# Fitting a nanobody to a Pseudomonas calcium-binding protein

How does a binder grip a surface where acidic and polar groups lie among exposed aromatic rings and leucines? It must cover the oily patches while replacing the hydrogen bonds that polar groups make with water. A calcium-binding protein from Pseudomonas poses this problem across its strands and loops. All structures and outcomes here are computed, and binding has not been measured.

Target sequence: MASTVKQIKFADGLVFDVGQVQSRIITQGTNGNDQITGSLSADVIKGGAGADALSGDGGNDQLYGEEGDDLLYGNDGDDLIDGGAGNDSLFGGAGADTFRFGKGYGTDLIGSADVESNRLDTADPIDIQSSEVTFSRVSDDLVINLTNSNDKLTISYFFQPWCIGQHSKADQICRWPGL

Starting nanobody: EVQLLESGGGLVQAGDSLRLSCAASGRTRGILAMGWFRQAPGKEREFVAAILLAGPKTYYADSVKGRFTISRDNAKNTVYLQMNSLKPEDTAIYYCAAIVFDYSDYPSDPDYYQYWGQGTQVTVSS

Predicted starting complex, target first:
Amino acid sequence: MASTVKQIKFADGLVFDVGQVQSRIITQGTNGNDQITGSLSADVIKGGAGADALSGDGGNDQLYGEEGDDLLYGNDGDDLIDGGAGNDSLFGGAGADTFRFGKGYGTDLIGSADVESNRLDTADPIDIQSSEVTFSRVSDDLVINLTNSNDKLTISYFFQPWCIGQHSKADQICRWPGL
Amino acid sequence: EVQLLESGGGLVQAGDSLRLSCAASGRTRGILAMGWFRQAPGKEREFVAAILLAGPKTYYADSVKGRFTISRDNAKNTVYLQMNSLKPEDTAIYYCAAIVFDYSDYPSDPDYYQYWGQGTQVTVSS
Repeated sequence: MASTVKQIKFADGLVFDVGQVQSRIITQGTNGNDQITGSLSADVIKGGAGADALSGDGGNDQLYGEEGDDLLYGNDGDDLIDGGAGNDSLFGGAGADTFRFGKGYGTDLIGSADVESNRLDTADPIDIQSSEVTFSRVSDDLVINLTNSNDKLTISYFFQPWCIGQHSKADQICRWPGL
Repeated sequence: EVQLLESGGGLVQAGDSLRLSCAASGRTRGILAMGWFRQAPGKEREFVAAILLAGPKTYYADSVKGRFTISRDNAKNTVYLQMNSLKPEDTAIYYCAAIVFDYSDYPSDPDYYQYWGQGTQVTVSS
């Protein structure tokens, strides 16, 4: 739908067009279960309480699930993905994504990695020293446990080679996750 | 492991509606997207519809656009395919499938789906 307001002019002489306004919006969900998709520009999306489903779409996005069991998908771009409290499912998509995790974050899962690019995703434990974590393998997943806590971060399929072409043996492309 | 169970198939007349359900169980938190494929006798499996579980993005084959609607209930780990205005050419086994790796935006390619249901028969008589 076309906008009727195309510019915002300020007393200091600055003029924002639609794109400049969109890049400054913080999209806030409710205390209920929300479904929110961002724009093709950098977005800041906050789910609020409830079980939310957030997608950044394009651009370098910041996704915050906050309270509740949330599902976050960065999609394209270099995204910051912060599930918050609750048991969250986090997907980076394409690009170099950062997954935040910390004390009180509950049991979170990073569900995918991008096979098509040589991107480098980062887990960013907030205020966590390396001495405060242990690592274990559960099936093909890497589990990062916080000591003295029930908080953990699971990186799905960390130890499984990823293959495309399950229908054709000759067309399979395989690589190890985390490279 | 993810297990997918389709339901809702059956025999209907042309012009009727059916709603298929696909319930996911097992390791459902790792599912990024779910979709429906169909296979008529003697034909290759063809894409019908898919939906991302994060956000409202949906995909449809041209042959079903405007007639079929895919939807989801994330709390129940279930996707639905509402099939309206059914035609005899819609007769097929309908398969639910799930993506757990994000290889790209190719939701119509069955090779990107890691888990498949056993299928449910839809038969549309003229």

Numbering runs sequentially along each chain, without an antibody scheme. Residues belong to the nanobody unless marked as the target's. Each trial mutates the baseline, the best design so far.

## Trial 1: V100Y, F101W, D111S

Problem: What do two bulkier residues and one less charge do in CDR3?

Solution: Predicted binding is weaker. Tyr100 touches target Tyr157, as valine did, but Trp101 leaves that ring for target Val115, Cys163 and Ile164, keeping Trp162. Ser111 loses the contact with target Gly165, and Arg27 its hydrogen bond to target Ser156. No single mutation can be blamed.

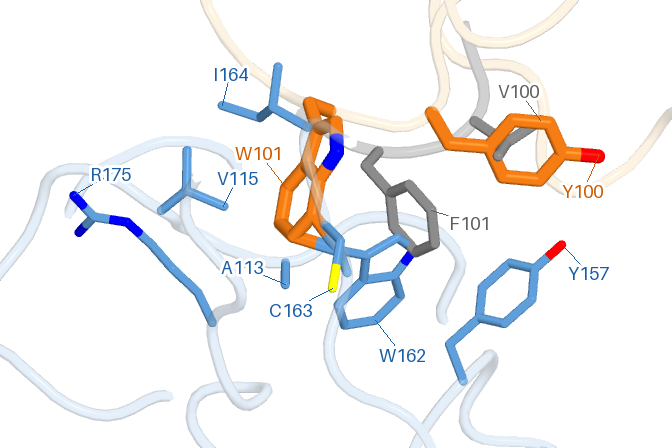
F101W and V100Y near target Tyr157 and Trp162, with old side chains gray, new ones orange and target residues blue. Dashes in these pictures mark polar contacts in a single prediction; the description keeps to bonds found in a majority of the models.

## Trial 2: R29M, Y103W

Problem: How does the design fare with methionine in CDR1 and tryptophan in CDR3?

Solution: It ranks higher and becomes the baseline. Met29 gives up arginine's hydrogen bonds to the target backbone at Asp88 and Thr107, but rests against target Asn87 and Asp88. Trp103 trades tyrosine's contacts around target Trp162 for a backbone hydrogen bond to target Tyr73. Meanwhile, Arg27 bonds to target Tyr157 and Phe101 reaches target Ile164, so the gain may be indirect.

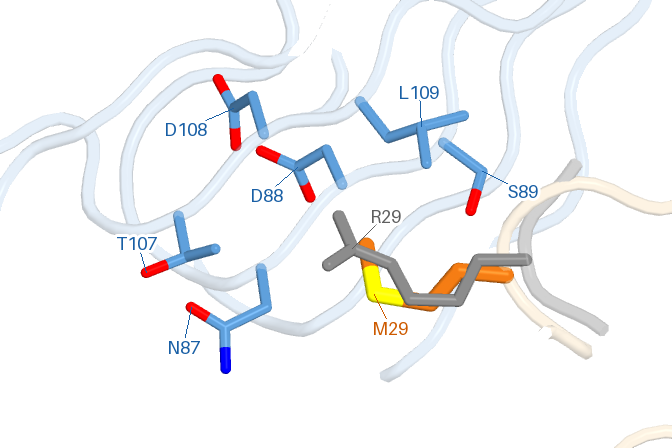
R29M beside target Asn87, Asp88 and Ser89.

## Trial 3: G30N

Problem: What happens when this CDR1 glycine gains an amide side chain?

Solution: The rank is about unchanged, and the baseline stays. Gly30 only grazed the target, whereas Asn30 lies against target Leu109 and hydrogen-bonds to target Ser156. Losses elsewhere, including Arg27's bond to target Tyr157 and Met29's contact with target Asn87, may cancel the benefit.

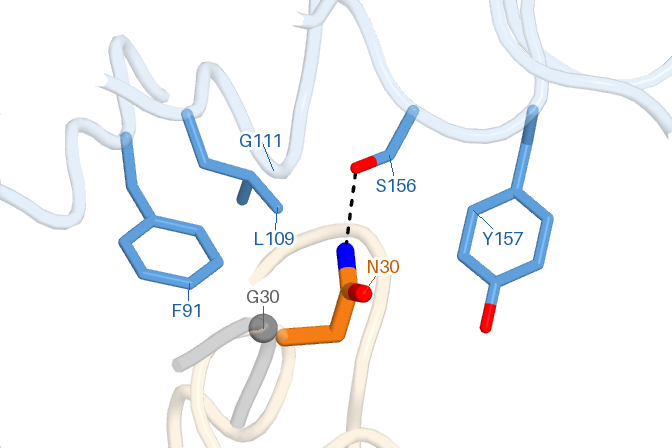
G30N near target Leu109 and Ser156.

## Trial 4: L52G, D111N

Problem: What follows from removing a CDR2 side chain and neutralizing a CDR3 acid?

Solution: Predicted binding is much weaker. Leu52 lay against target Tyr73 and Asp111 against target Gly165, but the mutant cannot be placed reliably. Uncovering the tyrosine ring is a plausible cause, though neither mutation is tested alone.

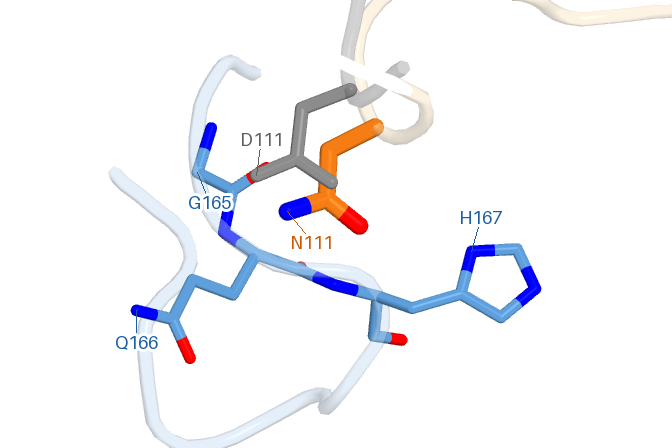
D111N near target Gly165, Gln166 and His167.

## Trial 5: L53I, D105G

Problem: How does a leucine isomer in CDR2 combine with glycine in CDR3?

Solution: The pair ranks far lower, with no dependable binding geometry. Leu53 only brushed target Ala53 and Leu71, and Asp105 had no lasting partner. Contacts do not explain the loss; altered loop shape might.

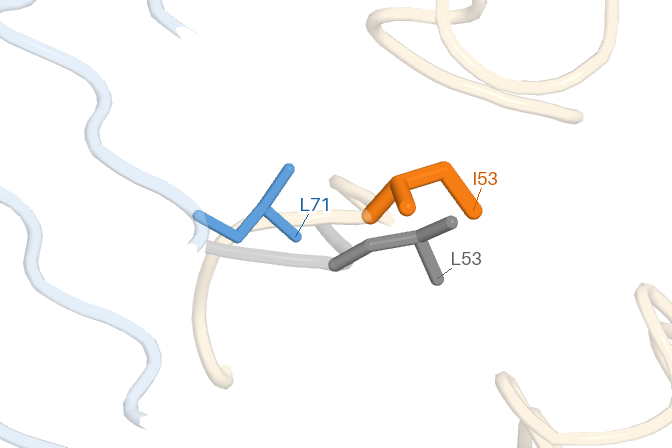
L53I beside target Leu71.

## Trial 6: M34I

Problem: Does swapping one hydrophobic CDR1 residue for another matter?

Solution: The design ranks about level, so Met34 stays. Neither side chain steadily touches the target, and Phe101's lost contact with target Ile164 appears to cost little.

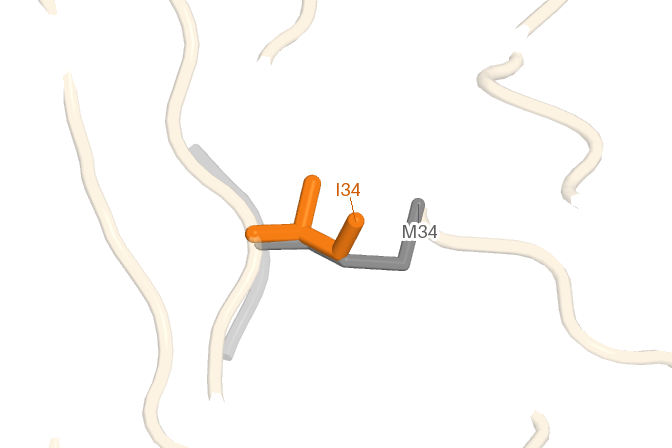
M34I, with no target residue close enough to draw.

## Trial 7: L53V

Problem: What does a shorter side chain do at this CDR2 position?

Solution: Predicted binding is far weaker, and the nanobody's placement is uncertain. This mutation alone shows that Leu53 matters despite its faint contacts. Valine and isoleucine both branch next to the backbone, which may distort the loop.

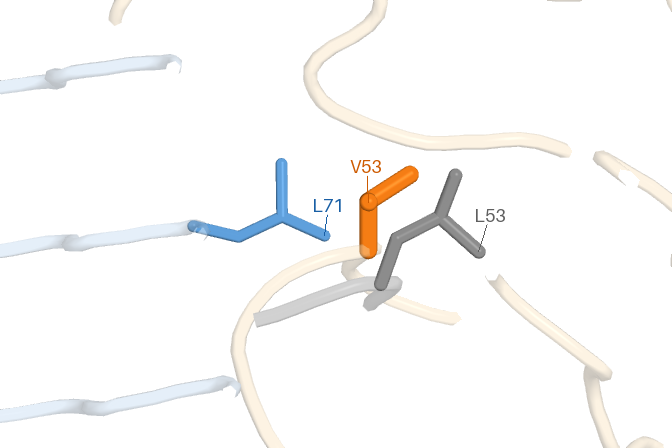
L53V beside target Leu71.

## Trial 8: M29R, P56T, W103H

Problem: What comes of restoring arginine in CDR1 while making CDR2 and CDR3 more polar?

Solution: Predicted binding is stronger, and all three mutations enter the baseline. Arg29 again hydrogen-bonds to the target backbone at Asp88 and Thr107. Proline barely reached target Gln35 and Thr37; threonine, offering a backbone NH and a hydroxyl, touches the first and bonds twice to the second. Neighboring Gly55 gains a backbone bond with target Ala53. His103 exchanges the bond to target Tyr73 for one to target Glu116. Better polar pairing probably helps, but the credit cannot be divided.

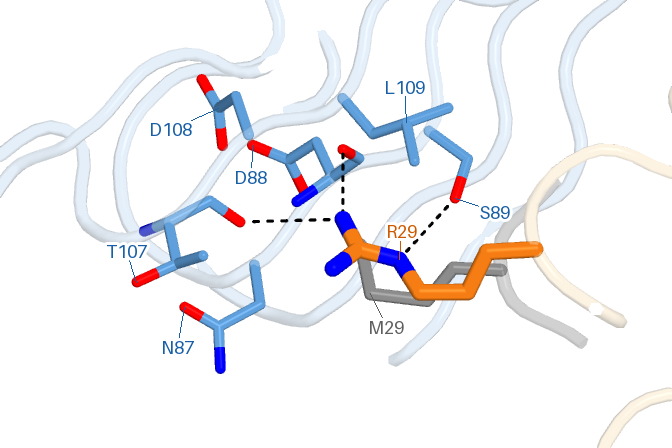
M29R near target Asp88, Thr107 and Leu109.

## Trial 9: A54G

Problem: What is the effect of deleting one methyl group from CDR2?

Solution: The design ranks much lower, and no trustworthy complex emerges. Ala54 rested on target Leu71. Glycine removes that hydrophobic contact and may also loosen the loop.

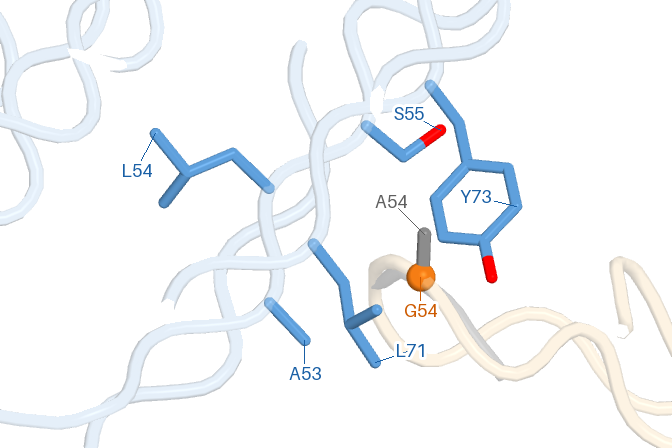
A54G near target Leu71 and Tyr73.

## Trial 10: T56Q, D111F

Problem: How do a longer polar residue in CDR2 and an aromatic one in CDR3 fare?

Solution: Together they make predicted binding much weaker. Gln56 still touches target Gln35 but loses both bonds to target Thr37. Phe111 meets target Ile164, Gly165 and Asp171, where aspartate scarcely made contact. The added packing may not repay the lost bonds, or the ring may itself be unwelcome beside an acid.

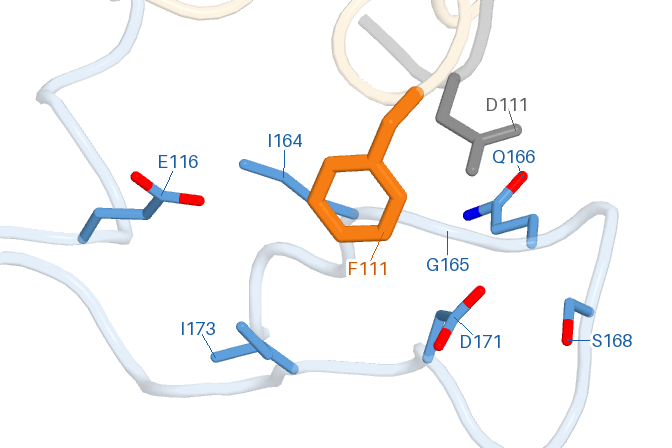
D111F near target Ile164, Gly165 and Asp171.

## Trial 11: R27Y

Problem: What happens when a ring replaces a positive charge in CDR1?

Solution: This design ranks far below the baseline. Arg27 formed a salt bridge with target Asp141 and lay against target Tyr157; Tyr27 touches target Leu109 instead. In CDR3, Val100 leaves target Tyr157 and Asp102 loses its bond to target Tyr73. The salt bridge may therefore help position the whole nanobody.

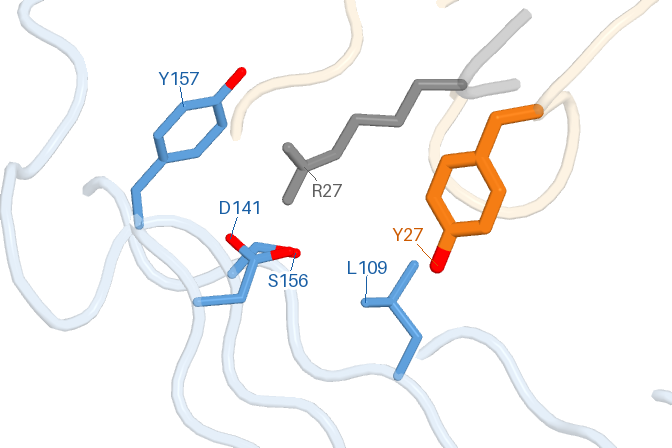
R27Y near target Leu109, Asp141 and Tyr157.

## Trial 12: R29S, Y115D

Problem: What do serine in CDR1 and an extra acid in CDR3 bring?

Solution: They rank lower. Ser29 makes a backbone bond to target Ser89 but lacks arginine's reach to target Asp88, Thr107 and Leu109. Asp115 loses tyrosine's light contact with target Tyr157 and adds negative charge against an acidic protein. Either change could be responsible.

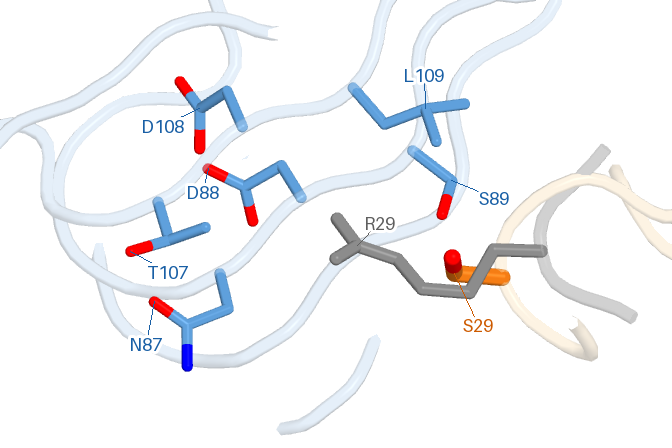
R29S near target Asp88, Ser89 and Thr107.

## Trial 13: R29Y, G55A

Problem: How does the design respond to tyrosine in CDR1 and an added methyl in CDR2?

Solution: Predicted binding becomes far weaker, with no reliable arrangement to inspect. Arg29 supplied several hydrogen bonds, and Gly55 paired with the backbone of target Ala53. A rigid ring may not fit where flexible arginine and methionine do, or alanine may disturb the backbone pairing.

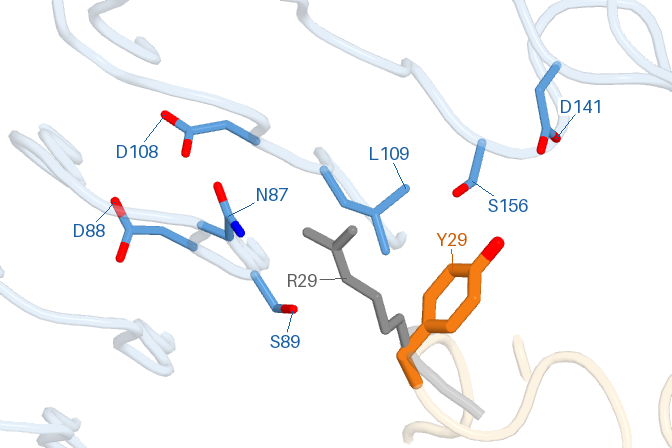
R29Y near target Asn87, Asp88 and Leu109.

## Trial 14: T56V, H103S

Problem: What happens when a CDR2 hydroxyl becomes a methyl and a CDR3 histidine shrinks?

Solution: The variant ranks lower. Val56 keeps the contact with target Gln35 and the backbone bond to target Thr37, but cannot make the side-chain bond. Ser103 loses histidine's bond to target Glu116. Both losses suggest that polar pairing matters, without showing which matters more.

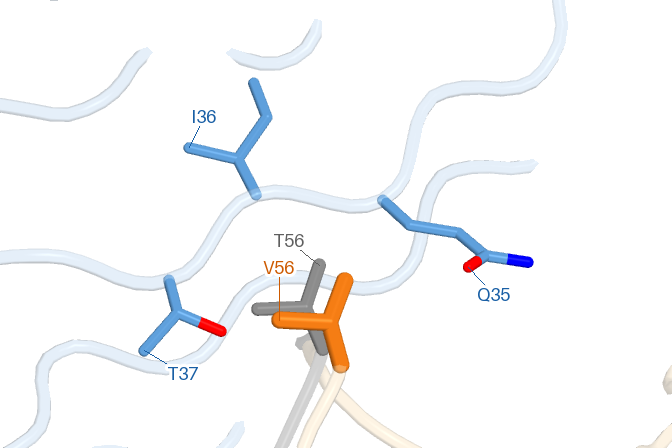
T56V beside target Gln35 and Thr37.

## Trial 15: G30N

Problem: What does this CDR1 mutation do on a baseline carrying Arg29, Thr56 and His103?

Solution: Predicted binding is stronger, and Asn30 is kept. Where glycine skimmed target Phe91, asparagine hydrogen-bonds to target Ser156 and lies against target Tyr157. Phe101 also gains target Cys174. The losses seen in trial 3 do not recur, which suggests that a mutation's value depends on the surrounding design.

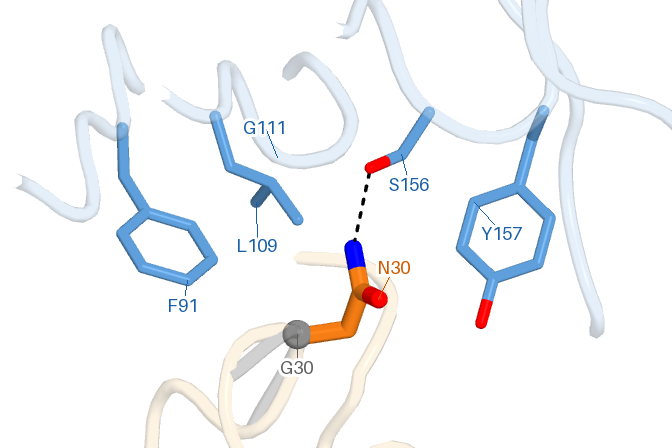
G30N near target Phe91, Ser156 and Tyr157.

## What this target wants

The best design carries G30N, P56T and Y103H. It ranks far higher than the start, and its interface is predicted with confidence.

Final nanobody: EVQLLESGGGLVQAGDSLRLSCAASGRTRNILAMGWFRQAPGKEREFVAAILLAGTKTYYADSVKGRFTISRDNAKNTVYLQMNSLKPEDTAIYYCAAIVFDHSDYPSDPDYYQYWGQGTQVTVSS

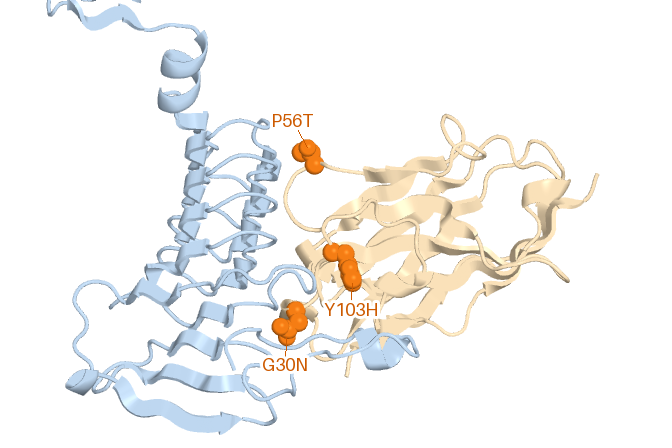
The final complex, with the target pale blue, the nanobody pale orange and side chains that differ from the start as orange spheres.

In CDR1, the predictions favor a positive Arg27 for target Asp141, a long, flexible residue at 29, and an amide at 30 for target Ser156. Leu32 covers target Tyr73 and Phe91.

In CDR2, they favor Leu52 against target Tyr73, leucine at 53, Ala54 against target Leu71, and Gly55 and Thr56 hydrogen-bonding to the target's strands. In CDR3, they favor Val100 and Phe101 on target Tyr157, Asp102 bonded to target Tyr73, and a hydrogen-bond donor such as His103 for target Glu116. Support for positions 29, 52, 55, 56, 100, 101 and 103 comes only from combined mutations, while Leu32 and Asp102 are never varied.

The predictions argue against removing the charge at 27, branching next to the backbone at 53, or placing glycine at 54. More tentatively, they discourage trading well-placed hydrogen bonds for extra bulk.